An exposed β-sheet poses two chemical problems for a binder: its edge offers backbone groups that need hydrogen-bond partners, and its face carries hydrophobic side chains that need covering. The sheet in question belonged to a DUF6275 family protein from Micrococcaceae, and the binder was a 92-residue miniprotein. All structures described here, and every gain, loss or tie, came from computation rather than measurement.

Target: MSEQDADQFLRKAKDAVITVEYPHHQFIPNELYVVWFCKALGNWKALVSTDVWDGAYWEVTYNGAKQEAYVDTYKKLSNVCIPDRT

Starting binder: VSEFDLERITRAFRRLARRWRARLRRRRIERDLWMFSFRLEGGDEDDDIFLVFNLGAPFPDFDPDEPPKSAADRPNFVGDALRFVRDRLRAA

Folding the sequences together gives this model.
């Protein structure tokens, strides 16, 4: 069950990101990838990223005792070029 | 780079499996996704600890064309995952 459940847990992590970003970014599962995942007892955590949005990734943490997930969103806020003087 | 990291991770997990008194399995899920599962002695399948790593994908902040700014900027996927597992086992 645990190894068969891996695909389901990876999808749950991606679905959490899809939910948090909707409707401002309408991700589909194939646009997201799991960088790492782990599960111990009823708890799991994943780091999810994407190739379509530079500088963005999410940490999804599921607490089995509370039966709730938390999504920490990390995004690059700015990128400013400061050229040398002419 | 991924094959060397895979062998290093596997050796570390074999040592961890002995410490945890667990049977370790390693399985490839997808091209770059690797799963490590630990069957604890006396435990059932629902008690399995498992970890999945994408050994082919860069960390989101990591540009493959730029070197890491320092050793602290390098992703430590294994360390982060193990810290989570350890903390949850201690809380149980």
């Amino acid at each position: 069950m645990s190894e068969q459940d891996a695909d389901q847990f990876l999808r749950k992590a991606k679905d959490a990101v899809i939910t948090v970003e909707y409707p401002h970014h309408q991700f589909i599962p194939n646009e997201l990838y799991v960088v790492w995942f782990c599960k111990a007892l009823g708890n799991w955590k994943a780091l999810v990223s994407t190739d379509v949005w530079d500088g963005a990734y999410w940490e999804v943490t599921y607490n089995g005792a509370k039966q709730e997930a938390y999504v920490d969103t990390y995004k690059k806020l700015s990128n400013v070029c400061i050229p040398d003087r002419t | 780079v991924s094959e060397f990291d895979l062998e290093r991770i596997t050796r570390a997990f074999r040592r961890l499996a002995r410490r945890w008194r667990a049977r370790l399995r390693r399985r490839r899920i997808e091209r770059d996704l690797w799963m490590f599962s630990f069957r604890l002695e006396g435990g059932d399948e629902d008690d399995d600890i498992f970890l999945v790593f994408n050994l082919g994908a860069p960390f989101p902040d990591f540009d493959p064309d730029e070197p890491p700014k320092s050793a602290a900027d390098r992703p430590n996927f294994v360390g982060d995952a193990l810290r989570f597992v350890r903390d949850r086992l201690r809380a149980a």

In the starting model, the binder's third strand paired with the target's edge, F50 with K39, V52 with F37 and N54 with V35. Its second helix lay across target W36 and C38, and the loop holding F59 and P60 reached target L47 and Y57. Each mutant was compared with the baseline, the best design up to that point.

For the first mutant, F50→N/A81→L, the predicted binding outlook was negative. Binder F50 had rested against target A6, F9, F37 and K39; asparagine kept the backbone bond to K39 but otherwise touched only M1. In the helix, the larger L81 stayed on target W36 and lost C38. Either change could have been responsible.

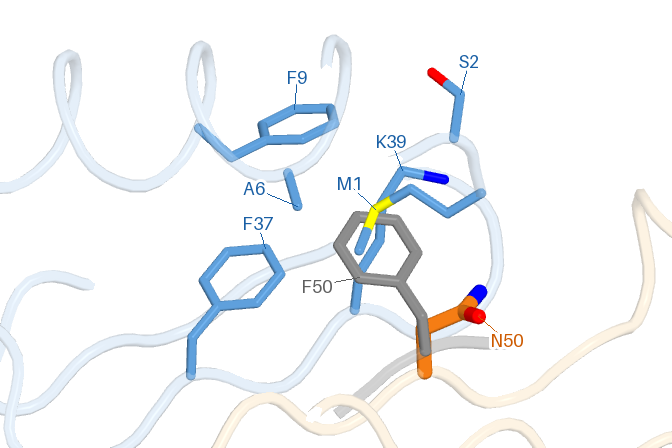
F50→N near target M1, A6, F9, F37 and K39, with the old side chain gray, the new one orange and target residues blue. Here and below, any dashes link polar atoms that lie close in one sampled model; only those that persist from model to model count as bonds in the text.

With F59→L/F84→R, the binder's modelled hold loosened sharply, and no reliable complex emerged. F59 had covered target L47, while F84 had spread over C38, N43, W44 and K45. Shrinking one ring and replacing the other with a positive charge near a target lysine plausibly weakened both patches.

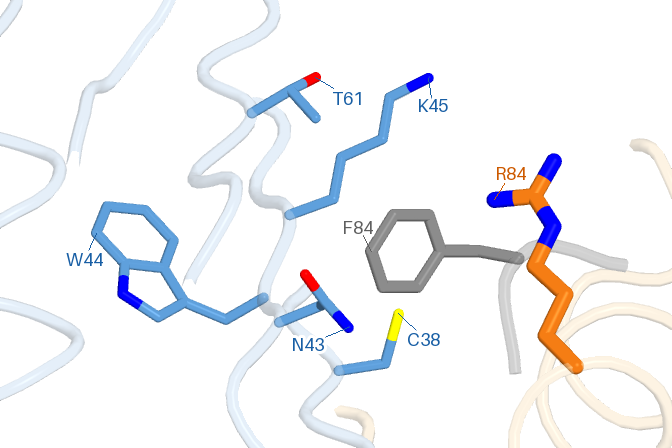
F84→R overlaid on the earlier pose, with target C38, N43, W44 and K45.

Applied to the baseline, S70→N/F77→P was predicted to favor binding, and both changes were kept. Loop position 70 had no lasting contact in either form. In the second helix, F77 had touched target V35 and W36, and proline retained W36. Its rigidity may have helped shape the helix, but the contacts did not explain the gain.

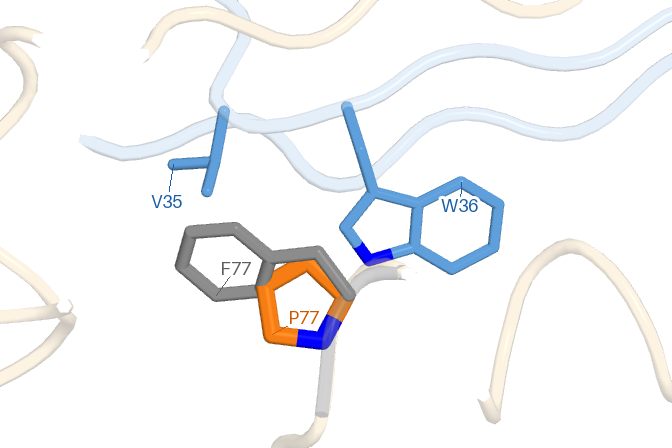
F77→P beside target V35 and W36.

F50→E/V52→I likely favored complex formation in the model, and this mutant became the baseline. Glutamate gave up the ring's packing on target A6, F9 and F37 but hydrogen-bonded to the backbone of M1, where the chain's positive amino end might suit an acid. I52 packed on target F37 as valine had, and both positions kept their strand pairing. The ring at 50 was evidently dispensable in this combination.

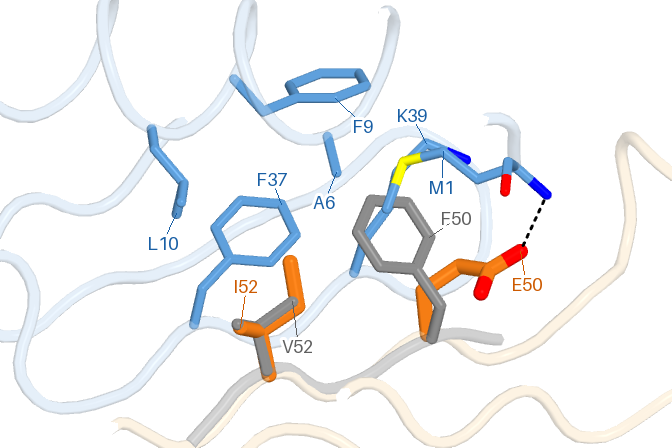
F50→E and V52→I among target M1, A6, F9, F37 and K39.

Once the binder acquired R28→A/N54→Q, the computed complex was much less stable. Position 28 only grazed target E3 either way. N54 had hydrogen-bonded to the backbone of target V34 and packed on V35, whereas glutamine kept only the backbone pairing with V35. The binder shifted, and its A57 left target Y33 and V35. An extra methylene probably put the amide out of position.

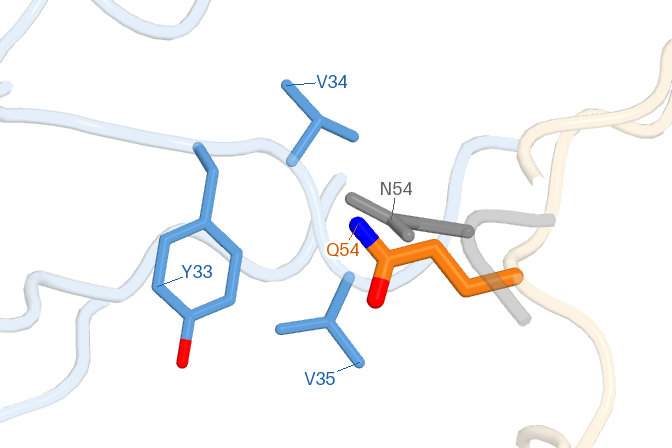
N54→Q next to target Y33, V34 and V35.

I read F84→V/L89→Q as a large loss for predicted binding. The binder moved, leaving V84 on target L41, away from the C38 patch that phenylalanine had covered, and P77 and D80 came off target W36. L89 had hardly reached target L41 and glutamine found no steady partner, so the missing ring seemed the likelier cause.

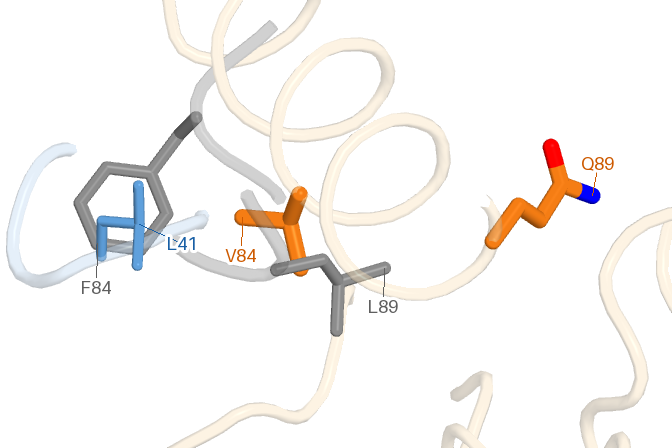
F84→V and L89→Q near target L41, with the old binder overlaid on the new pose.

The modelled outlook for L51→Y/K69→R was unfavorable. Tyrosine lay on target C38 just as leucine had, and loop position 69 stayed clear of the target. Binder F59 lost target S49 while V85 gained A40. A bulky polar ring may have fitted the strand less well, though the contacts gave no clear reason.

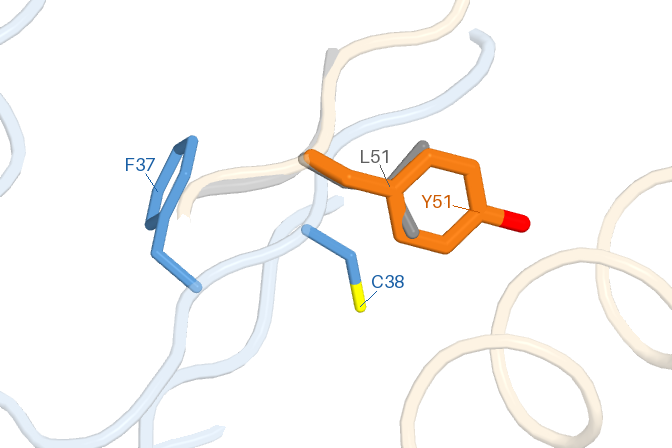
L51→Y by target F37 and C38.

L51→E/F53→Y greatly weakened the predicted grip, and the binder could not be placed with confidence. L51 and F53 had presented hydrocarbon to target C38 and W36. A carboxylate and a hydroxyl there would presumably have to shed water without finding good partners.

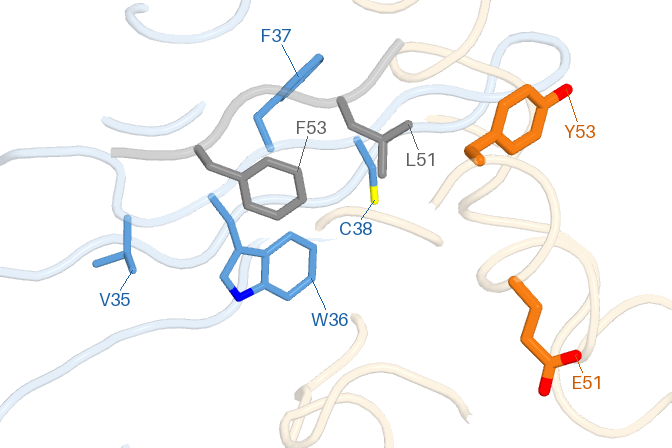
L51→E and F53→Y overlaid on the earlier pose, with target V35, W36, F37 and C38.

Introducing I49→A/N54→H strongly disfavored computed binding, again leaving no dependable structure. I49 had only brushed target K39, though it might have supported the binder's own fold. Histidine replaced the small amide that bonded to the backbone of target V34, and like glutamine it may have been too large for that spot.

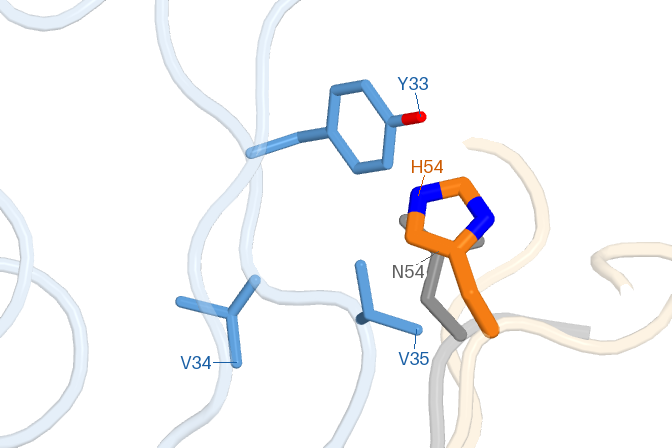
N54→H beside target Y33, V34 and V35.

I49→E/P77→L was expected to hinder complex formation severely, and it yielded no credible pose. Glutamate put a charge at a position that scarcely met target K39, while leucine removed the proline lying on V35 and W36. Since phenylalanine had been tolerated at 77, size alone was an unlikely explanation, and the fault may have lain at 49.

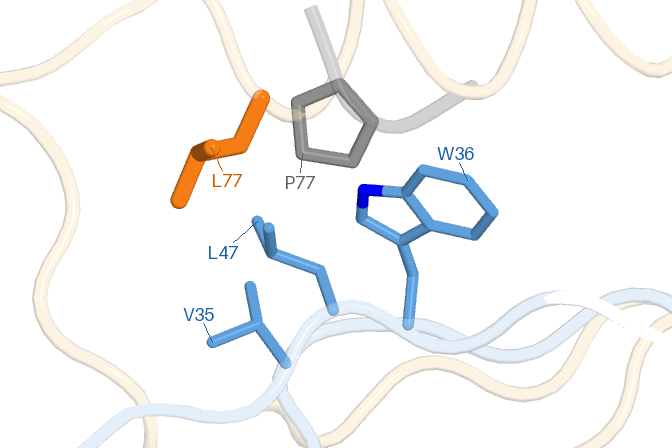
P77→L with target V35, W36 and L47.

Given P77→Y/F84→Y, the modelled complex was about as stable as before, and the baseline stood. Y77 kept target V35 and W36, added L47 and made a backbone hydrogen bond to W36. Y84 traded target N43 and W44 for W36, retaining C38 and K45. Meanwhile binder D80 left target W36, and A81 and V85 left C38, so gains and losses may have cancelled.

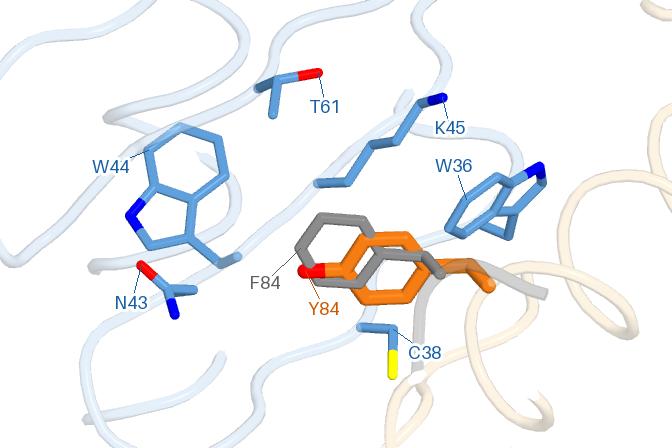
F84→Y against target W36, C38, N43, W44 and K45.

E45→H/F84→Y amounted to a loss for predicted binding. The binder's loop gave up its faint touch on target M1, and Y84 held C38 and K45 without reaching W36. The pose moved, drawing binder A81 and V85 off target C38, this time with no added packing from position 77 to compensate.

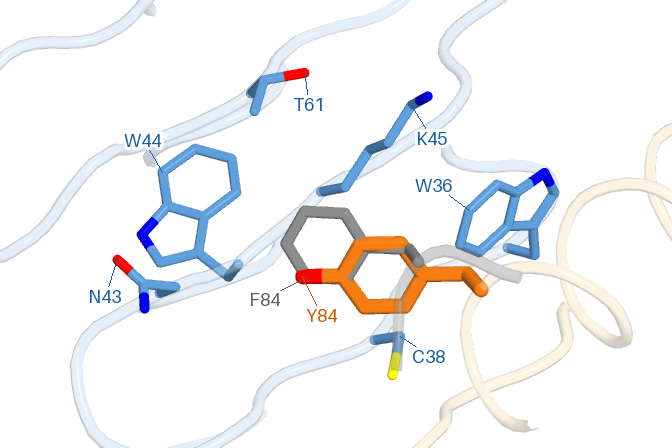
F84→Y near target W36, C38, W44 and K45.

For P77→F/F84→V, the computed outlook was strongly negative. V84 made no lasting contact, and the binder slid so that F77 met target A40 instead of V35 and W36, while F59 lost V35, L47 and S49. Both mutants carrying V84 had shifted, suggesting that a short, branched side chain could not anchor this helix.

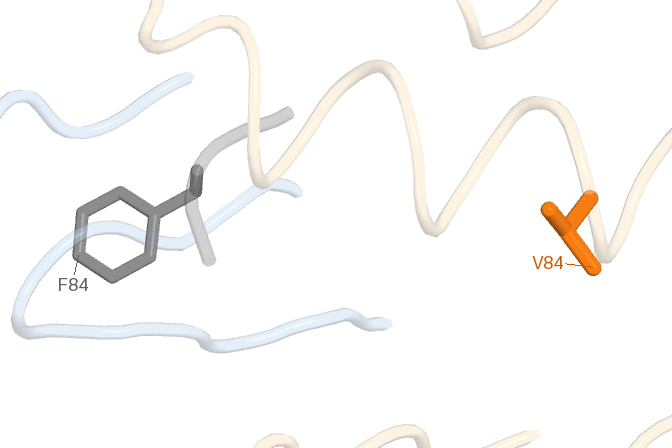
F84→V with the old binder overlaid on the new pose and no target residue near enough to draw.

With E30→Y/F84→L, the predicted hold slackened. Binder E30 had sat near the like-charged target D7; tyrosine hydrogen-bonded to D7 and packed on it and E3, an apparent local improvement. L84 reached target W36, C38 and K45, but binder A81 and V85 left C38. Leucine may have covered this surface less well than a flat ring.

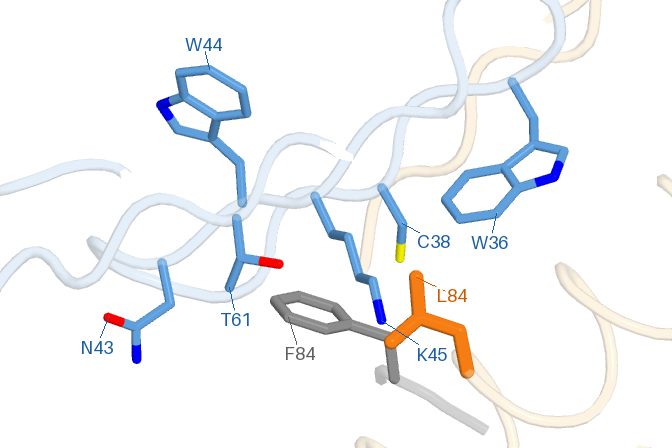
F84→L among target W36, C38, N43, W44 and K45.

Added to the baseline, L33→K/F84→Y favored binding in the model, and both changes were carried forward. Position 33, on the second strand, remained barely in reach of target L10. Y84 settled on target W36, C38 and K45, and binder F4 and F53 picked up V35, although F59 lost it. Tyrosine at 84 had now accompanied a tie, a loss and a gain, so its value appeared to depend on its partner change.

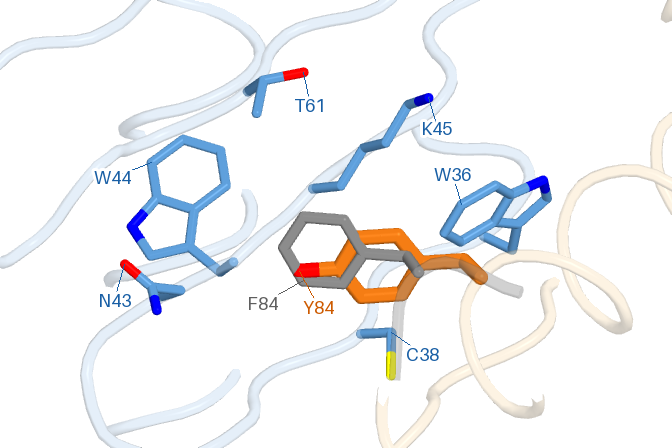
F84→Y alongside target W36, C38 and K45.

F59→L/P77→T likely disfavored complex formation by a wide computed margin. F59 had bridged target L47 and Y57, and leucine held neither. P77 had packed on target L47 and made a backbone hydrogen bond to W36, whereas threonine merely skimmed both. Together the changes uncovered L47, a plausible source of the loss.

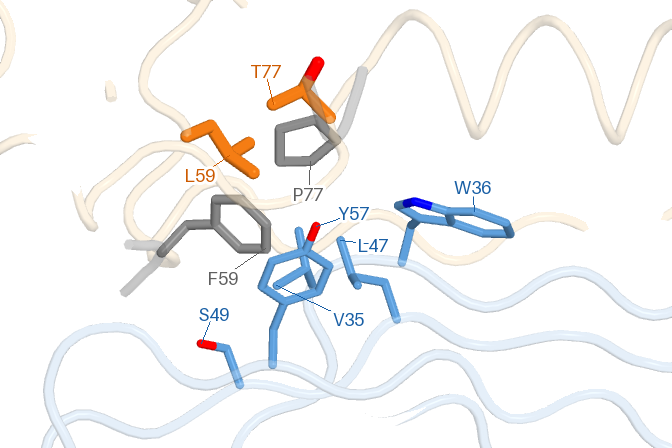
F59→L and P77→T near target W36, L47, S49 and Y57.

When the binder took on I29→T/Y84→M, the predicted complex was far less stable. T29 packed on target E3, which isoleucine had hardly met, but M84 kept only C38, abandoning W36 and K45. Binder F4 and F53 also left target V35. A flexible, slender chain seemed a poor substitute for the ring.

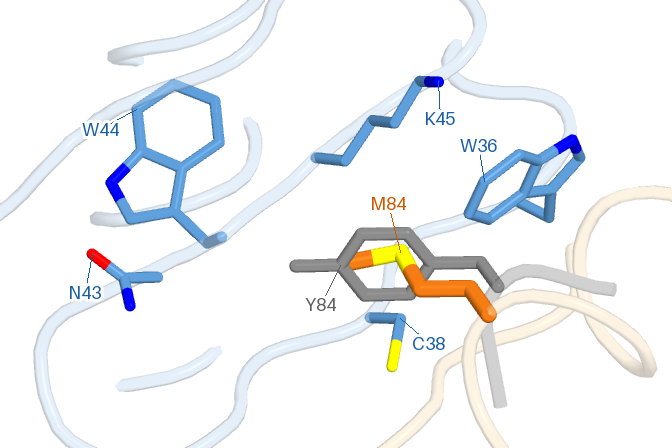
Y84→M by target W36, C38 and K45.

To my eye, L51→F/D80→Q was a setback for modelled binding. Glutamine removed the acid near target E59 and added a hydrogen bond to W36, while F51 stayed on C38. Yet the pose shifted, parting binder F4 and F53 from target V35 and breaking the backbone bond from P58 to target S49. As with tyrosine, a ring at 51 may have been too bulky.

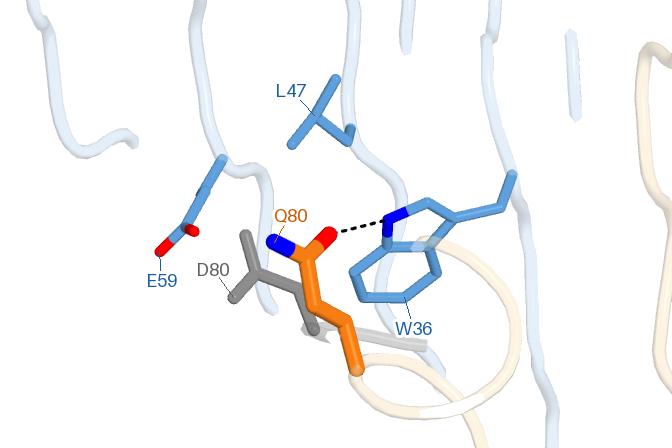
D80→Q with target W36, L47 and E59.

The predicted outlook for P60→Y/V85→K was very poor. P60 had rested on target G55 and Y57; tyrosine kept Y57 and reached V35 and L47. V85 had just grazed target C38, and lysine lay against L41 instead. The binder moved, and F4, F53 and P58 lost the same contacts as in the previous mutant, perhaps because proline had held the loop in shape.

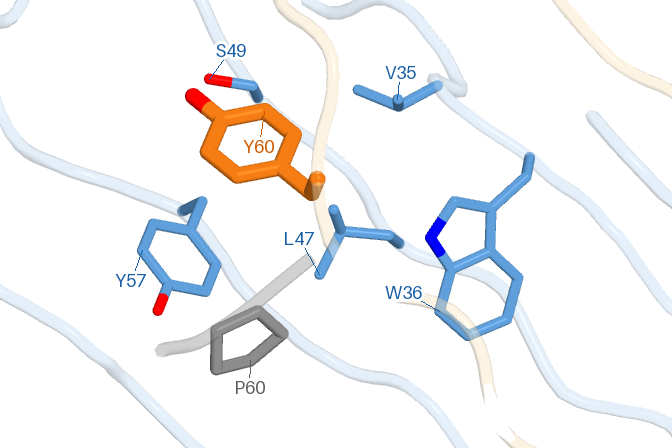
P60→Y near target V35, L47 and Y57, with the old binder overlaid on the new pose.

The best design overall combined S70→N/F77→P, F50→E/V52→I and L33→K/F84→Y. It had a confidently modelled interface and was predicted to bind far better than the start.

Final binder: VSEFDLERITRAFRRLARRWRARLRRRRIERDKWMFSFRLEGGDEDDDIELIFNLGAPFPDFDPDEPPKNAADRPNPVGDALRYVRDRLRAA

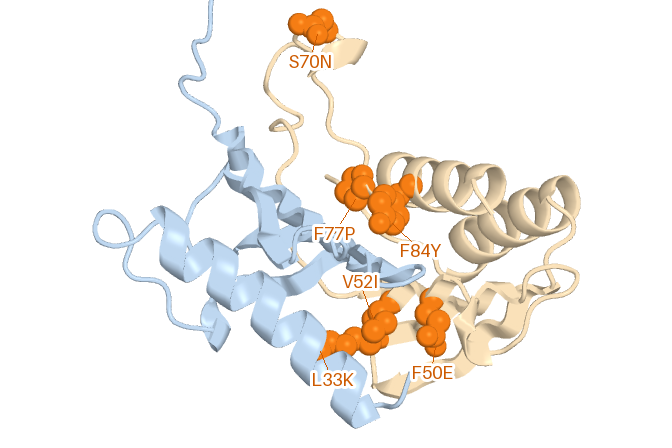
The final complex, with the target pale blue, the binder pale orange and side chains that differ from the start as orange spheres.

Because changes came in pairs, the preferences of single positions remained inferences. The predictions favored a binder strand paired with target V35, F37 and K39, carrying a small amide at binder 54, a branched hydrophobe at 52, and leucine at 51 and phenylalanine at 53 to meet target C38 and W36. Glutamate at 50 suited the target's amino end. Across the sheet face, they favored an aromatic ring at binder 84 over target C38 and K45, phenylalanine at 59 on target L47 and Y57, and prolines at 60 and 77, although tyrosine at 77 was tolerated alongside Y84.

The predictions went against non-aromatic residues at binder 84, leucine at 59, larger side chains at 54, rings or charge at 51, and replacing I49. Mutants that relieved the like-charge pairs at target D7 and E59 still lost ground, so the models favored keeping the strand pairing and hydrophobic cover intact over adding a hydrogen bond at their expense.